# Nanobody substitutions against a bacterial four-helix bundle protein

The target was a bacterial four-helix bundle protein.

Target sequence: MSTTAFKKSIAWQKGYILVLEIYKSTDSFPIKERYGLTSQIRRSASSVVFNIAEGLLRNTLKELTRFFIISRGSCGELETQLMLAKDLGYITTEVSDKLIGQTVEIIRILNSSIKTLQAK

Starting nanobody, numbered sequentially rather than by an antibody scheme: QVQLVESGGGSVQAGGSLRLSCAASGVTGRIKFMGWFRQAPGKQREFVAAIILSRGNTYYADSVKGRFTITRDNAKNTMYLQMDSLKPEDTAVYYCNAFLEDDGGEVAIYWGQGTQVTVSS

This is the structural model for those sequences.
Amino acid sequence: MSTTAFKKSIAWQKGYILVLEIYKSTDSFPIKERYGLTSQIRRSASSVVFNIAEGLLRNTLKELTRFFIISRGSCGELETQLMLAKDLGYITTEVSDKLIGQTVEIIRILNSSIKTLQAK
Amino acid sequence: QVQLVESGGGSVQAGGSLRLSCAASGVTGRIKFMGWFRQAPGKQREFVAAIILSRGNTYYADSVKGRFTITRDNAKNTMYLQMDSLKPEDTAVYYCNAFLEDDGGEVAIYWGQGTQVTVSS
Repeated sequence: MSTTAFKKSIAWQKGYILVLEIYKSTDSFPIKERYGLTSQIRRSASSVVFNIAEGLLRNTLKELTRFFIISRGSCGELETQLMLAKDLGYITTEVSDKLIGQTVEIIRILNSSIKTLQAK
Repeated sequence: QVQLVESGGGSVQAGGSLRLSCAASGVTGRIKFMGWFRQAPGKQREFVAAIILSRGNTYYADSVKGRFTITRDNAKNTMYLQMDSLKPEDTAVYYCNAFLEDDGGEVAIYWGQGTQVTVSS
């Protein structure tokens, strides 16, 4: 497995785990957020992993890069939403720091992968 | 109502094999991913393997690579985990999950109730 293929596999696996943690953490959000912040956070988290997976299934480096950039954008949205959830008291600082840390780790992998793909 | 049912767990001696199944029923949307997690007593639930159902791409935790194989039968909405060269540290309750996209585009995650795997030294 090439270094690039290994990084893509790691990004997907970390995204998959992150989405599961996000769904678990948002289960306790107030019912008033069901169609608001809960839905938005879950959509951003699932978009991270879905776009990584879509990129991995594409046949060209251009398309792979495009989906990784979309996934990175979703990571940014998710990070902001997690900070908001913490500030609103829906999750603790400890939970927020853990989830944001996982999100930032995925961003770093995506940044490295995008940089490599754009140099080709 | 979507339900995931695991089967195929049991007891084996180290070096043995087991094949787990996870059947999804009541699906009204599209299953995007299915995966296996495991939880040993006193430990946190950990990732084992996953598959993207549309293309069959597979992913494995380092601890099971080369010993476990995840496969699918999309016609039956069923995922399998072939577990070879089993070790005592593989002893755990194994849970399947699935990521489903419903008619409205919302993603839901479902879990099975778990199946026990016990590997004796």

Every structure and every effect on binding described here was computed, not measured.

## The CDR loops and the helical face

In trial 1, F99G in CDR3 reduced predicted binding relative to the starting nanobody, which remained the reference, meaning the best design so far. Neither molecule could be placed reliably on the target, so contacts could not explain the loss. Glycine removes a large hydrophobic side chain and loosens the backbone, and either might have mattered.

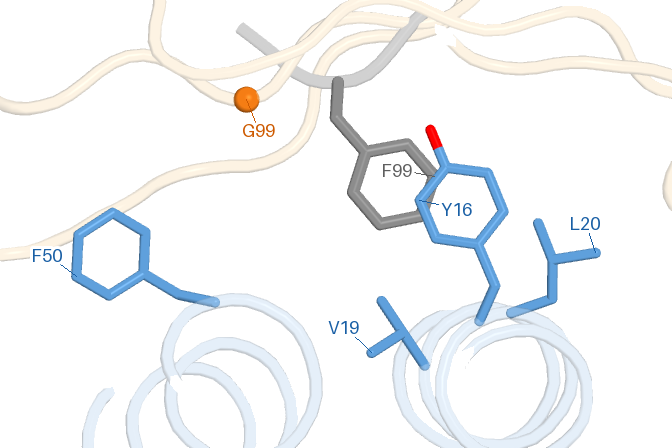
F99G near target Tyr16, Val19, Leu20 and Phe50, with the old side chain in gray, the new residue in orange and target residues in blue. These views use one predicted model apiece and draw its polar contacts as dashes; the text follows the consensus of the predictions, so the two can differ.

Trial 2, I52M+G104D+V107A, greatly improved the modelled interface and became the reference. The nanobody now had a defined position. Met52 in CDR2 lay against target Trp12 and Ala53. In CDR3, Ala107 rested on target Tyr23 and Phe50, its backbone hydrogen-bonded to target Tyr23 and Ser46, while Asp104 only grazed target Arg43. A flexible methionine can mould itself to an indole ring, and a small alanine may let the backbone approach its partners, but no substitution was tested alone.

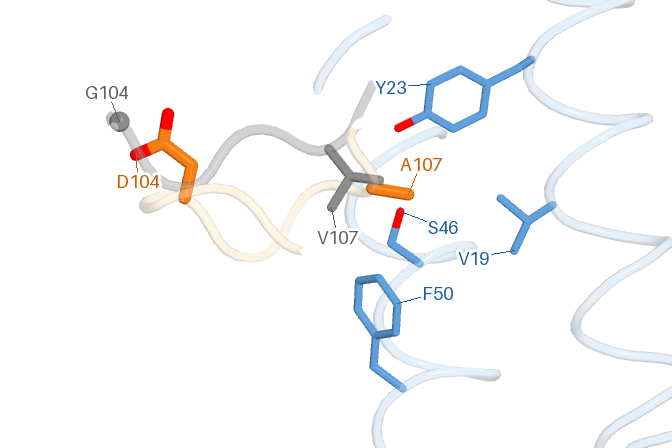
V107A and G104D with target Val19, Tyr23, Ser46 and Phe50.

With F33Y+M52F+F99R in trial 3, the modelled interaction became much weaker, and the defined binding mode was lost. In the reference, Phe33 of CDR1 sat among target Trp12, Tyr16, Val49, Phe50 and Ala53, and binder Phe99 covered target Tyr16, Val19 and Leu20. The variant brought a hydroxyl, a rigid ring in place of methionine and a positive charge to this largely nonpolar surface. Any of them could have been responsible.

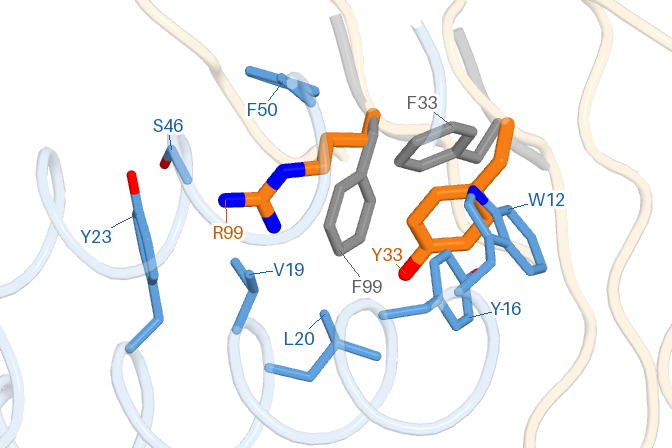
F33Y and F99R superimposed on the reference pose, with target Trp12, Tyr16, Val19, Leu20 and Phe50.

## CDR2, target Leu57 and target Trp12

Trial 4 made S54A in CDR2, which was predicted to be beneficial and was carried forward. Both serine and alanine touched target Leu57, and a methyl group plausibly suited that aliphatic neighbour better than a hydroxyl did. Further along the loop, binder Tyr59 gave up its contact with target Ser9 and gained a hydrogen bond to the backbone of target Lys7, so a small rearrangement may also have contributed.

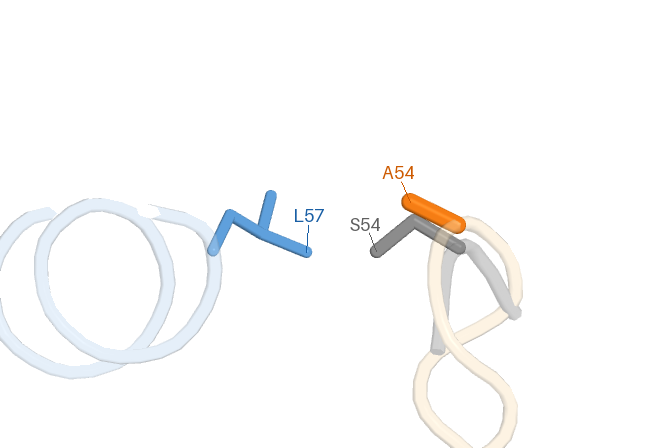
S54A beside target Leu57.

Y59S, in trial 5, improved predicted binding and joined the reference. The CDR2 tyrosine had reached the backbone of target Lys7 and leaned on target Lys8, Trp12 and Gln13. Serine kept the Trp12 contact and hydrogen-bonded to target Ser9 and Gln13. Elsewhere, binder Asn97 settled against target Tyr16 as binder Phe47 left it, and binder Glu106 met target Arg43. Removing the bulky ring may have let the whole nanobody seat differently.

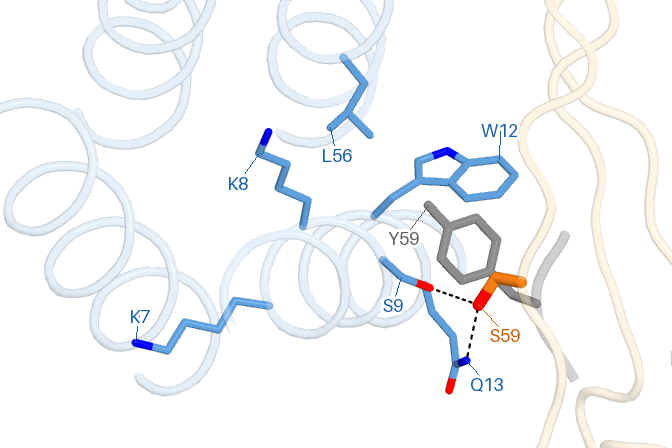
Y59S with target Lys7, Lys8, Ser9, Trp12 and Gln13.

## CDR3 and target Tyr23

Trial 6 combined N97S+L100Q+I109L, all in CDR3, and the modelled interface deteriorated sharply. No dependable complex emerged. In the reference, binder Asn97 had hydrogen-bonded to target Tyr16, Ile109 had lain across target Leu20 and Tyr23, and Leu100 had only brushed target Phe50. Serine might have been too short for the hydrogen bond, or leucine poorly shaped to replace isoleucine, but these possibilities could not be separated.

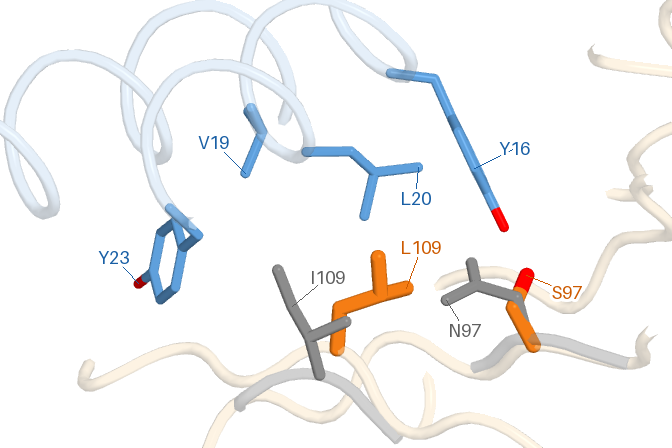
I109L and N97S overlaid on the reference pose, with target Tyr16, Val19, Leu20 and Tyr23.

The trial 7 variant, K32R+D103S+A107T, was predicted to bind far more weakly. Arg32 in CDR1 touched target Phe50 as lysine had, and CDR3 position 103 had no persistent partner in either design. Thr107 kept the backbone hydrogen bond to target Tyr23 but no longer nestled against that residue, and it bonded to target Ser46 through its side chain instead of its backbone. Binder Glu101 also left target Phe50. The branched threonine may have pushed the loop outward, although it was not tested separately.

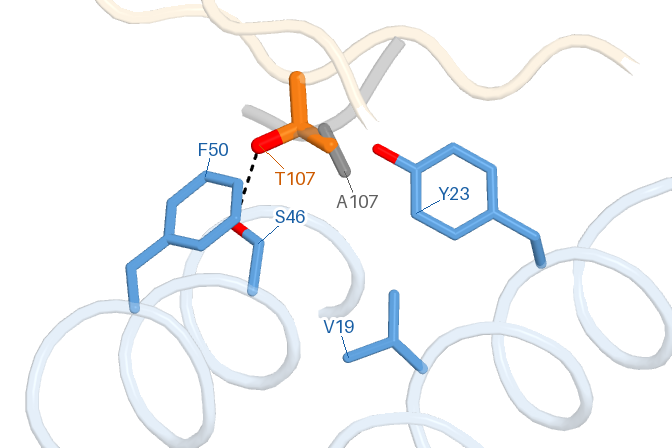
A107T with target Val19, Tyr23, Ser46 and Phe50.

In trial 8, I109E alone was predicted to be strongly deleterious. Glutamate still reached target Leu20 and Tyr23, but it put a carboxylate where hydrocarbon had been, probably at a cost in desolvation. Nearby, binder Ala107 lost its packing against target Tyr23 and its backbone hydrogen bond to target Ser46. This suggested that Ile109 also helped to position the neighbouring stretch of CDR3.

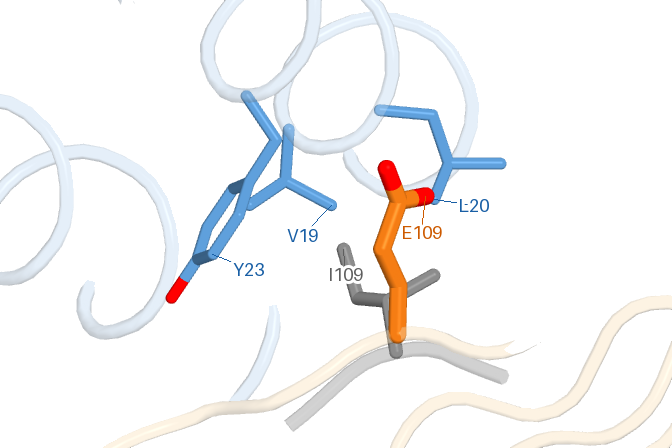
I109E with target Val19, Leu20 and Tyr23.

## Around target Tyr16

Predicted binding fell steeply with G35D+R55F+T58V in trial 9, and the nanobody's placement became uncertain. Gly35 in CDR1 had made a backbone hydrogen bond to target Tyr16. In CDR2, Arg55 had rested on target Leu57, and Thr58 had skimmed target Ser9 and Trp12. A charged side chain where glycine had left room for the tyrosine seemed the likeliest problem, though the CDR2 substitutions could not be excluded.

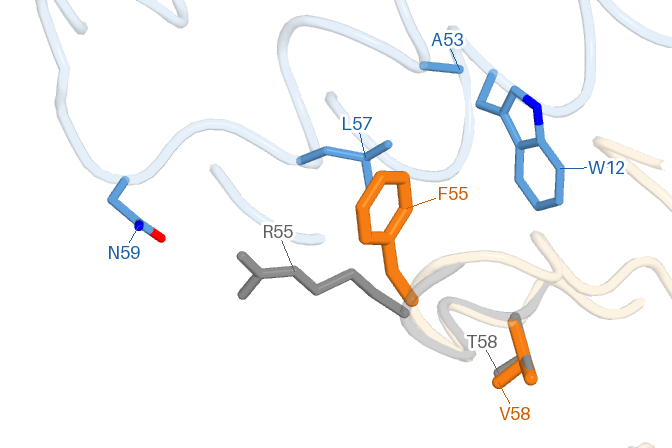
R55F and T58V mapped onto the reference pose, with target Trp12, Ala53, Leu57 and Asn59.

Trial 10, I51D+F99A+I109T, made the modelled interaction much weaker and left no convincing complex. Ile51 in CDR2 had been only marginally in touch with target Trp12, but this position usually faces the nanobody's core, where aspartate is poorly tolerated. The CDR3 substitutions removed hydrophobic bulk that had covered target Tyr16, Val19, Leu20 and Tyr23. Both the fold and the interface may therefore have suffered.

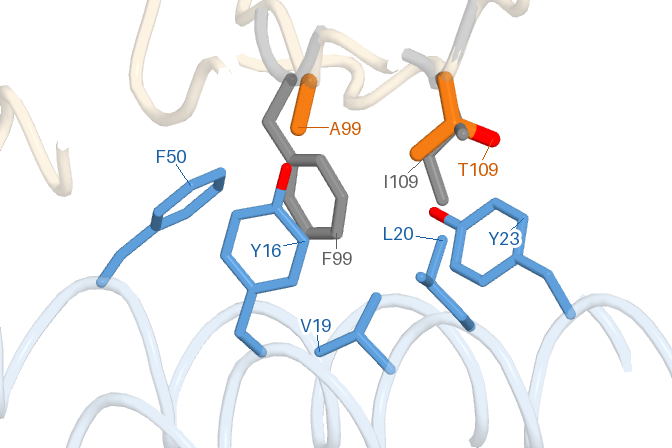
F99A and I109T superimposed on the reference pose, with target Tyr16, Val19, Leu20, Tyr23 and Phe50.

For S59N+F99W+D104V in trial 11, predicted binding was reduced. Locally, each substitution looked reasonable. Binder Asn59 kept a hydrogen bond to target Ser9, Val104 made fuller contact with target Arg43, and Trp99 retained the phenylalanine's partners while adding a hydrogen bond to target Tyr16. However, that tyrosine lost its bond to binder Gly35 and its packing with binder Asn97, and Ala107 lost packing with target Tyr23. The larger indole may have crowded the site, although its effect was not isolated.

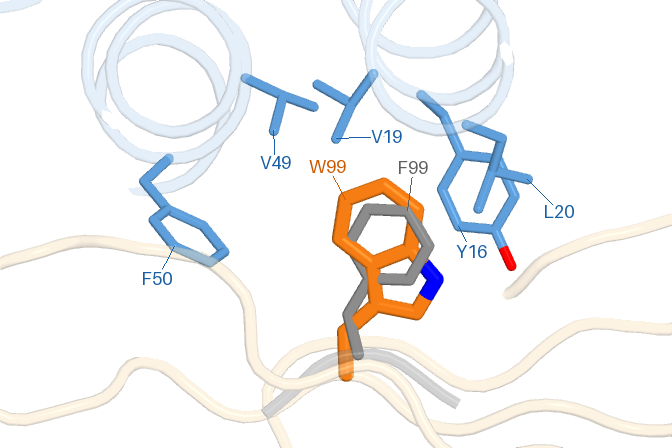
F99W with target Tyr16, Val19, Leu20, Val49 and Phe50.

Trial 12 introduced F99L, which was predicted to bind more tightly and became the reference. Leucine stayed on target Tyr16 and Val19 but exchanged target Leu20 for Phe50, suggesting that a smaller hydrophobic side chain fitted better between the two rings. In CDR2, binder Asn57 gained contact with target Trp12 and a hydrogen bond to the backbone of target Lys7. Binder Ser59 lost its hydrogen bonds to target Ser9 and Gln13 while still touching the latter, so those bonds were apparently dispensable.

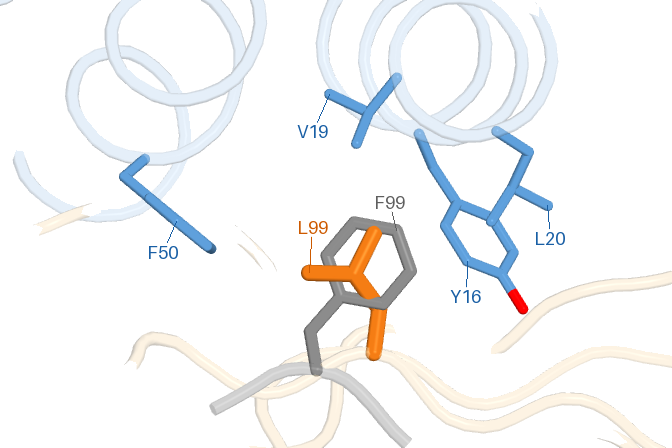
F99L with target Tyr16, Val19, Leu20 and Phe50.

After N97D in trial 13, the modelled interface deteriorated. Aspartate preserved the hydrogen bond to target Tyr16 but lost the asparagine's contact with target Leu20. New hydrogen bonds from binder Arg55 to target Asn59 and from binder Ser59 to target Gln13 did not compensate. Since aspartate and asparagine are nearly the same shape, the cost probably came from placing a charge in a sheltered spot.

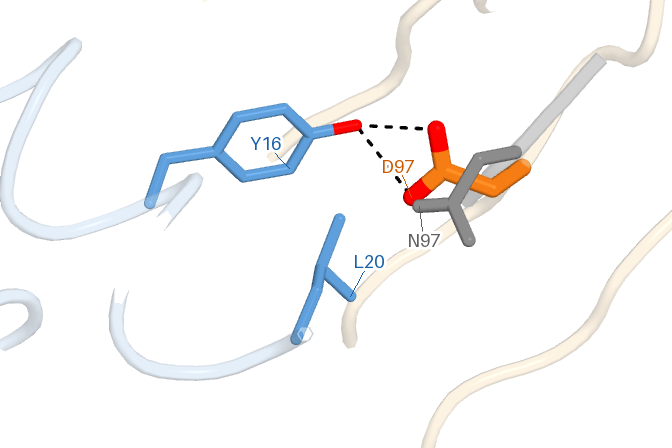
N97D beside target Tyr16 and Leu20.

## The surfaces at target Trp12 and Leu20

M52K, in trial 14, greatly reduced predicted binding, and the nanobody no longer adopted a clear orientation. The CDR2 methionine had been lying against target Trp12, Ala53 and Leu56. Lysine is similarly long and flexible, but none of those residues offered a countercharge for its ammonium group. The position appeared to need hydrophobicity as well as reach.

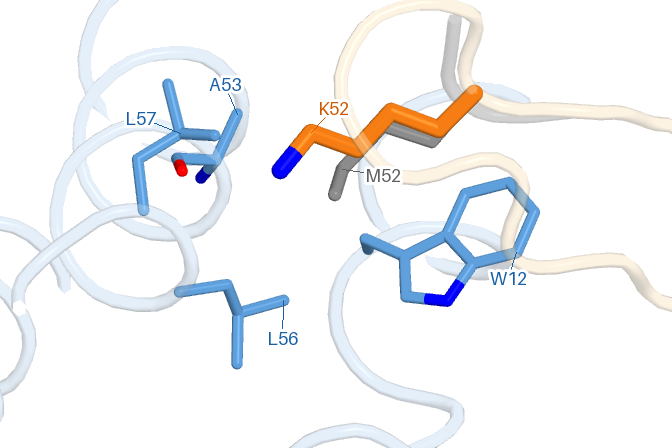
M52K overlaid on the reference pose, with target Trp12, Ala53, Leu56 and Leu57.

Trial 15 tested I109M, and the modelled interaction got far weaker. Methionine kept the contacts with target Leu20 and Tyr23 and even added target Val19, so the contacts did not explain the result. Isoleucine's compact, branched shape may have steadied CDR3 in a way that a flexible chain could not, which would also fit the outcome with glutamate.

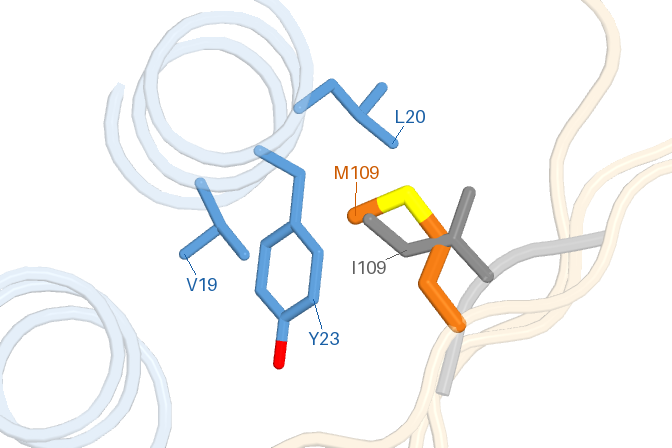
I109M with target Val19, Leu20 and Tyr23.

In trial 16, N97L was predicted to be highly deleterious, and no trustworthy arrangement of the complex remained. Asparagine had touched target Leu20 and hydrogen-bonded to target Tyr16, a bond that leucine's side chain cannot make. Together with the milder loss from aspartate, this suggested that the position needed a polar group, preferably an uncharged one.

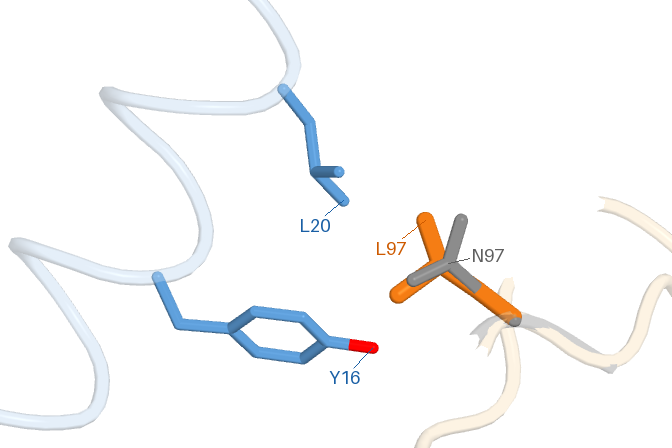
N97L mapped onto the reference pose, with target Tyr16 and Leu20.

The K32M+S59L+L100V variant of trial 17 was predicted to bind much more weakly and could not be positioned with any certainty. Lys32 in CDR1 had leaned on target Phe50, which Leu100 in CDR3 had scarcely reached, and Ser59 in CDR2 had sat against target Trp12 and Gln13. Leucine might have restored unwelcome bulk at binder position 59, but with all three loops altered the cause remained open.

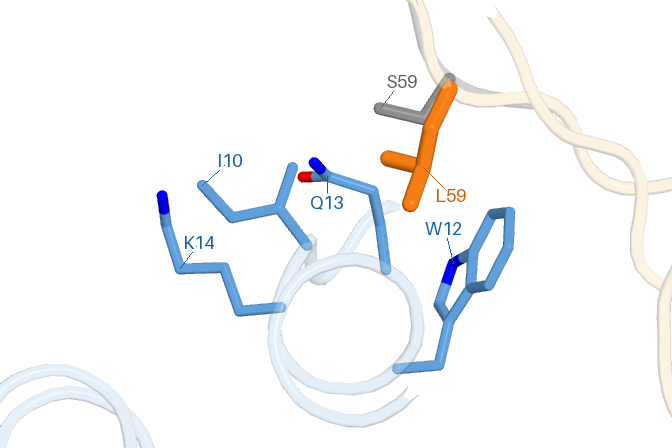
S59L superimposed on the reference pose, with target Ile10, Trp12, Gln13 and Lys14.

Trial 18, M52I+A54S+S59Y, returned CDR2 to its starting sequence, and the modelled interface deteriorated markedly. Ile52 kept target Trp12 but lost target Ala53 and Leu56, Ser54 hardly met target Leu57, and Tyr59 lay on target Ser9 and Trp12. Binder Asn57 lost its hold on target Lys7 and Trp12, and Leu99 left target Val19, although Arg55 gained a hydrogen bond to the backbone of target Leu57. This supported the retained CDR2 substitutions as a group, without ranking them.

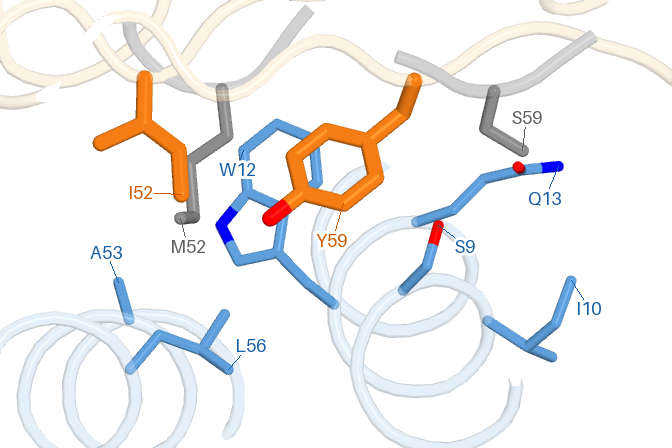
S59Y and M52I with target Ser9, Trp12, Gln13, Ala53 and Leu56.

## The whole interface

The best design was that of trial 12, carrying I52M+S54A+Y59S+F99L+G104D+V107A. It had a confidently modelled interface and was predicted to bind far more tightly than the starting nanobody.

Final sequence: QVQLVESGGGSVQAGGSLRLSCAASGVTGRIKFMGWFRQAPGKQREFVAAIMLARGNTSYADSVKGRFTITRDNAKNTMYLQMDSLKPEDTAVYYCNALLEDDDGEAAIYWGQGTQVTVSS

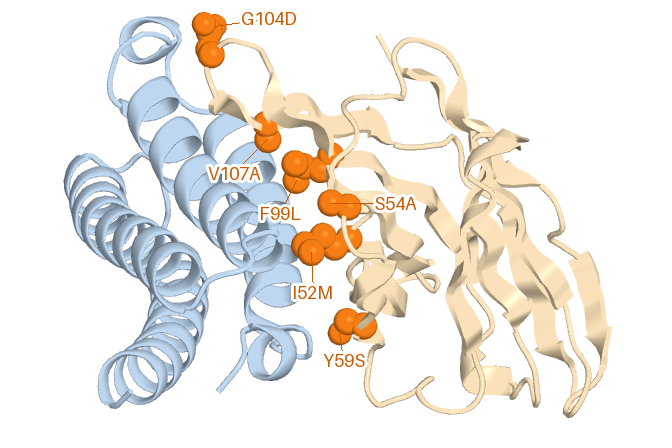
The final complex, with the target in pale blue, the nanobody in pale orange and the side chains that differ from the start as orange spheres.

The predictions favored a binder that covered target Trp12, Tyr16, Leu20, Tyr23 and Phe50 with closely fitting, mostly hydrophobic side chains. Binder Phe33 spanned target Trp12, Tyr16 and Phe50, while framework Phe37 and Trp111 met target Leu20. In CDR3, the preferred residues were a medium-sized leucine at 99 and a branched isoleucine at 109. In CDR2, they were a long, nonpolar methionine at 52 and small side chains at 54 and 59.

The favored design also satisfied the target's hydroxyl groups. Binder Gly35 and the neutral amide of Asn97 hydrogen-bonded to target Tyr16, and the backbone of the small Ala107 engaged target Tyr23 and Ser46. Charge found a partner where binder Glu106 formed a salt bridge with target Arg43.

The predictions argued against lysine at binder position 52, acidic residues at 97 or 109, a nonpolar replacement for Asn97, and methionine for Ile109. Extra bulk at binder positions 35, 99 or 107 also looked unfavorable, although the evidence at 35 and 107 came only from combined substitutions.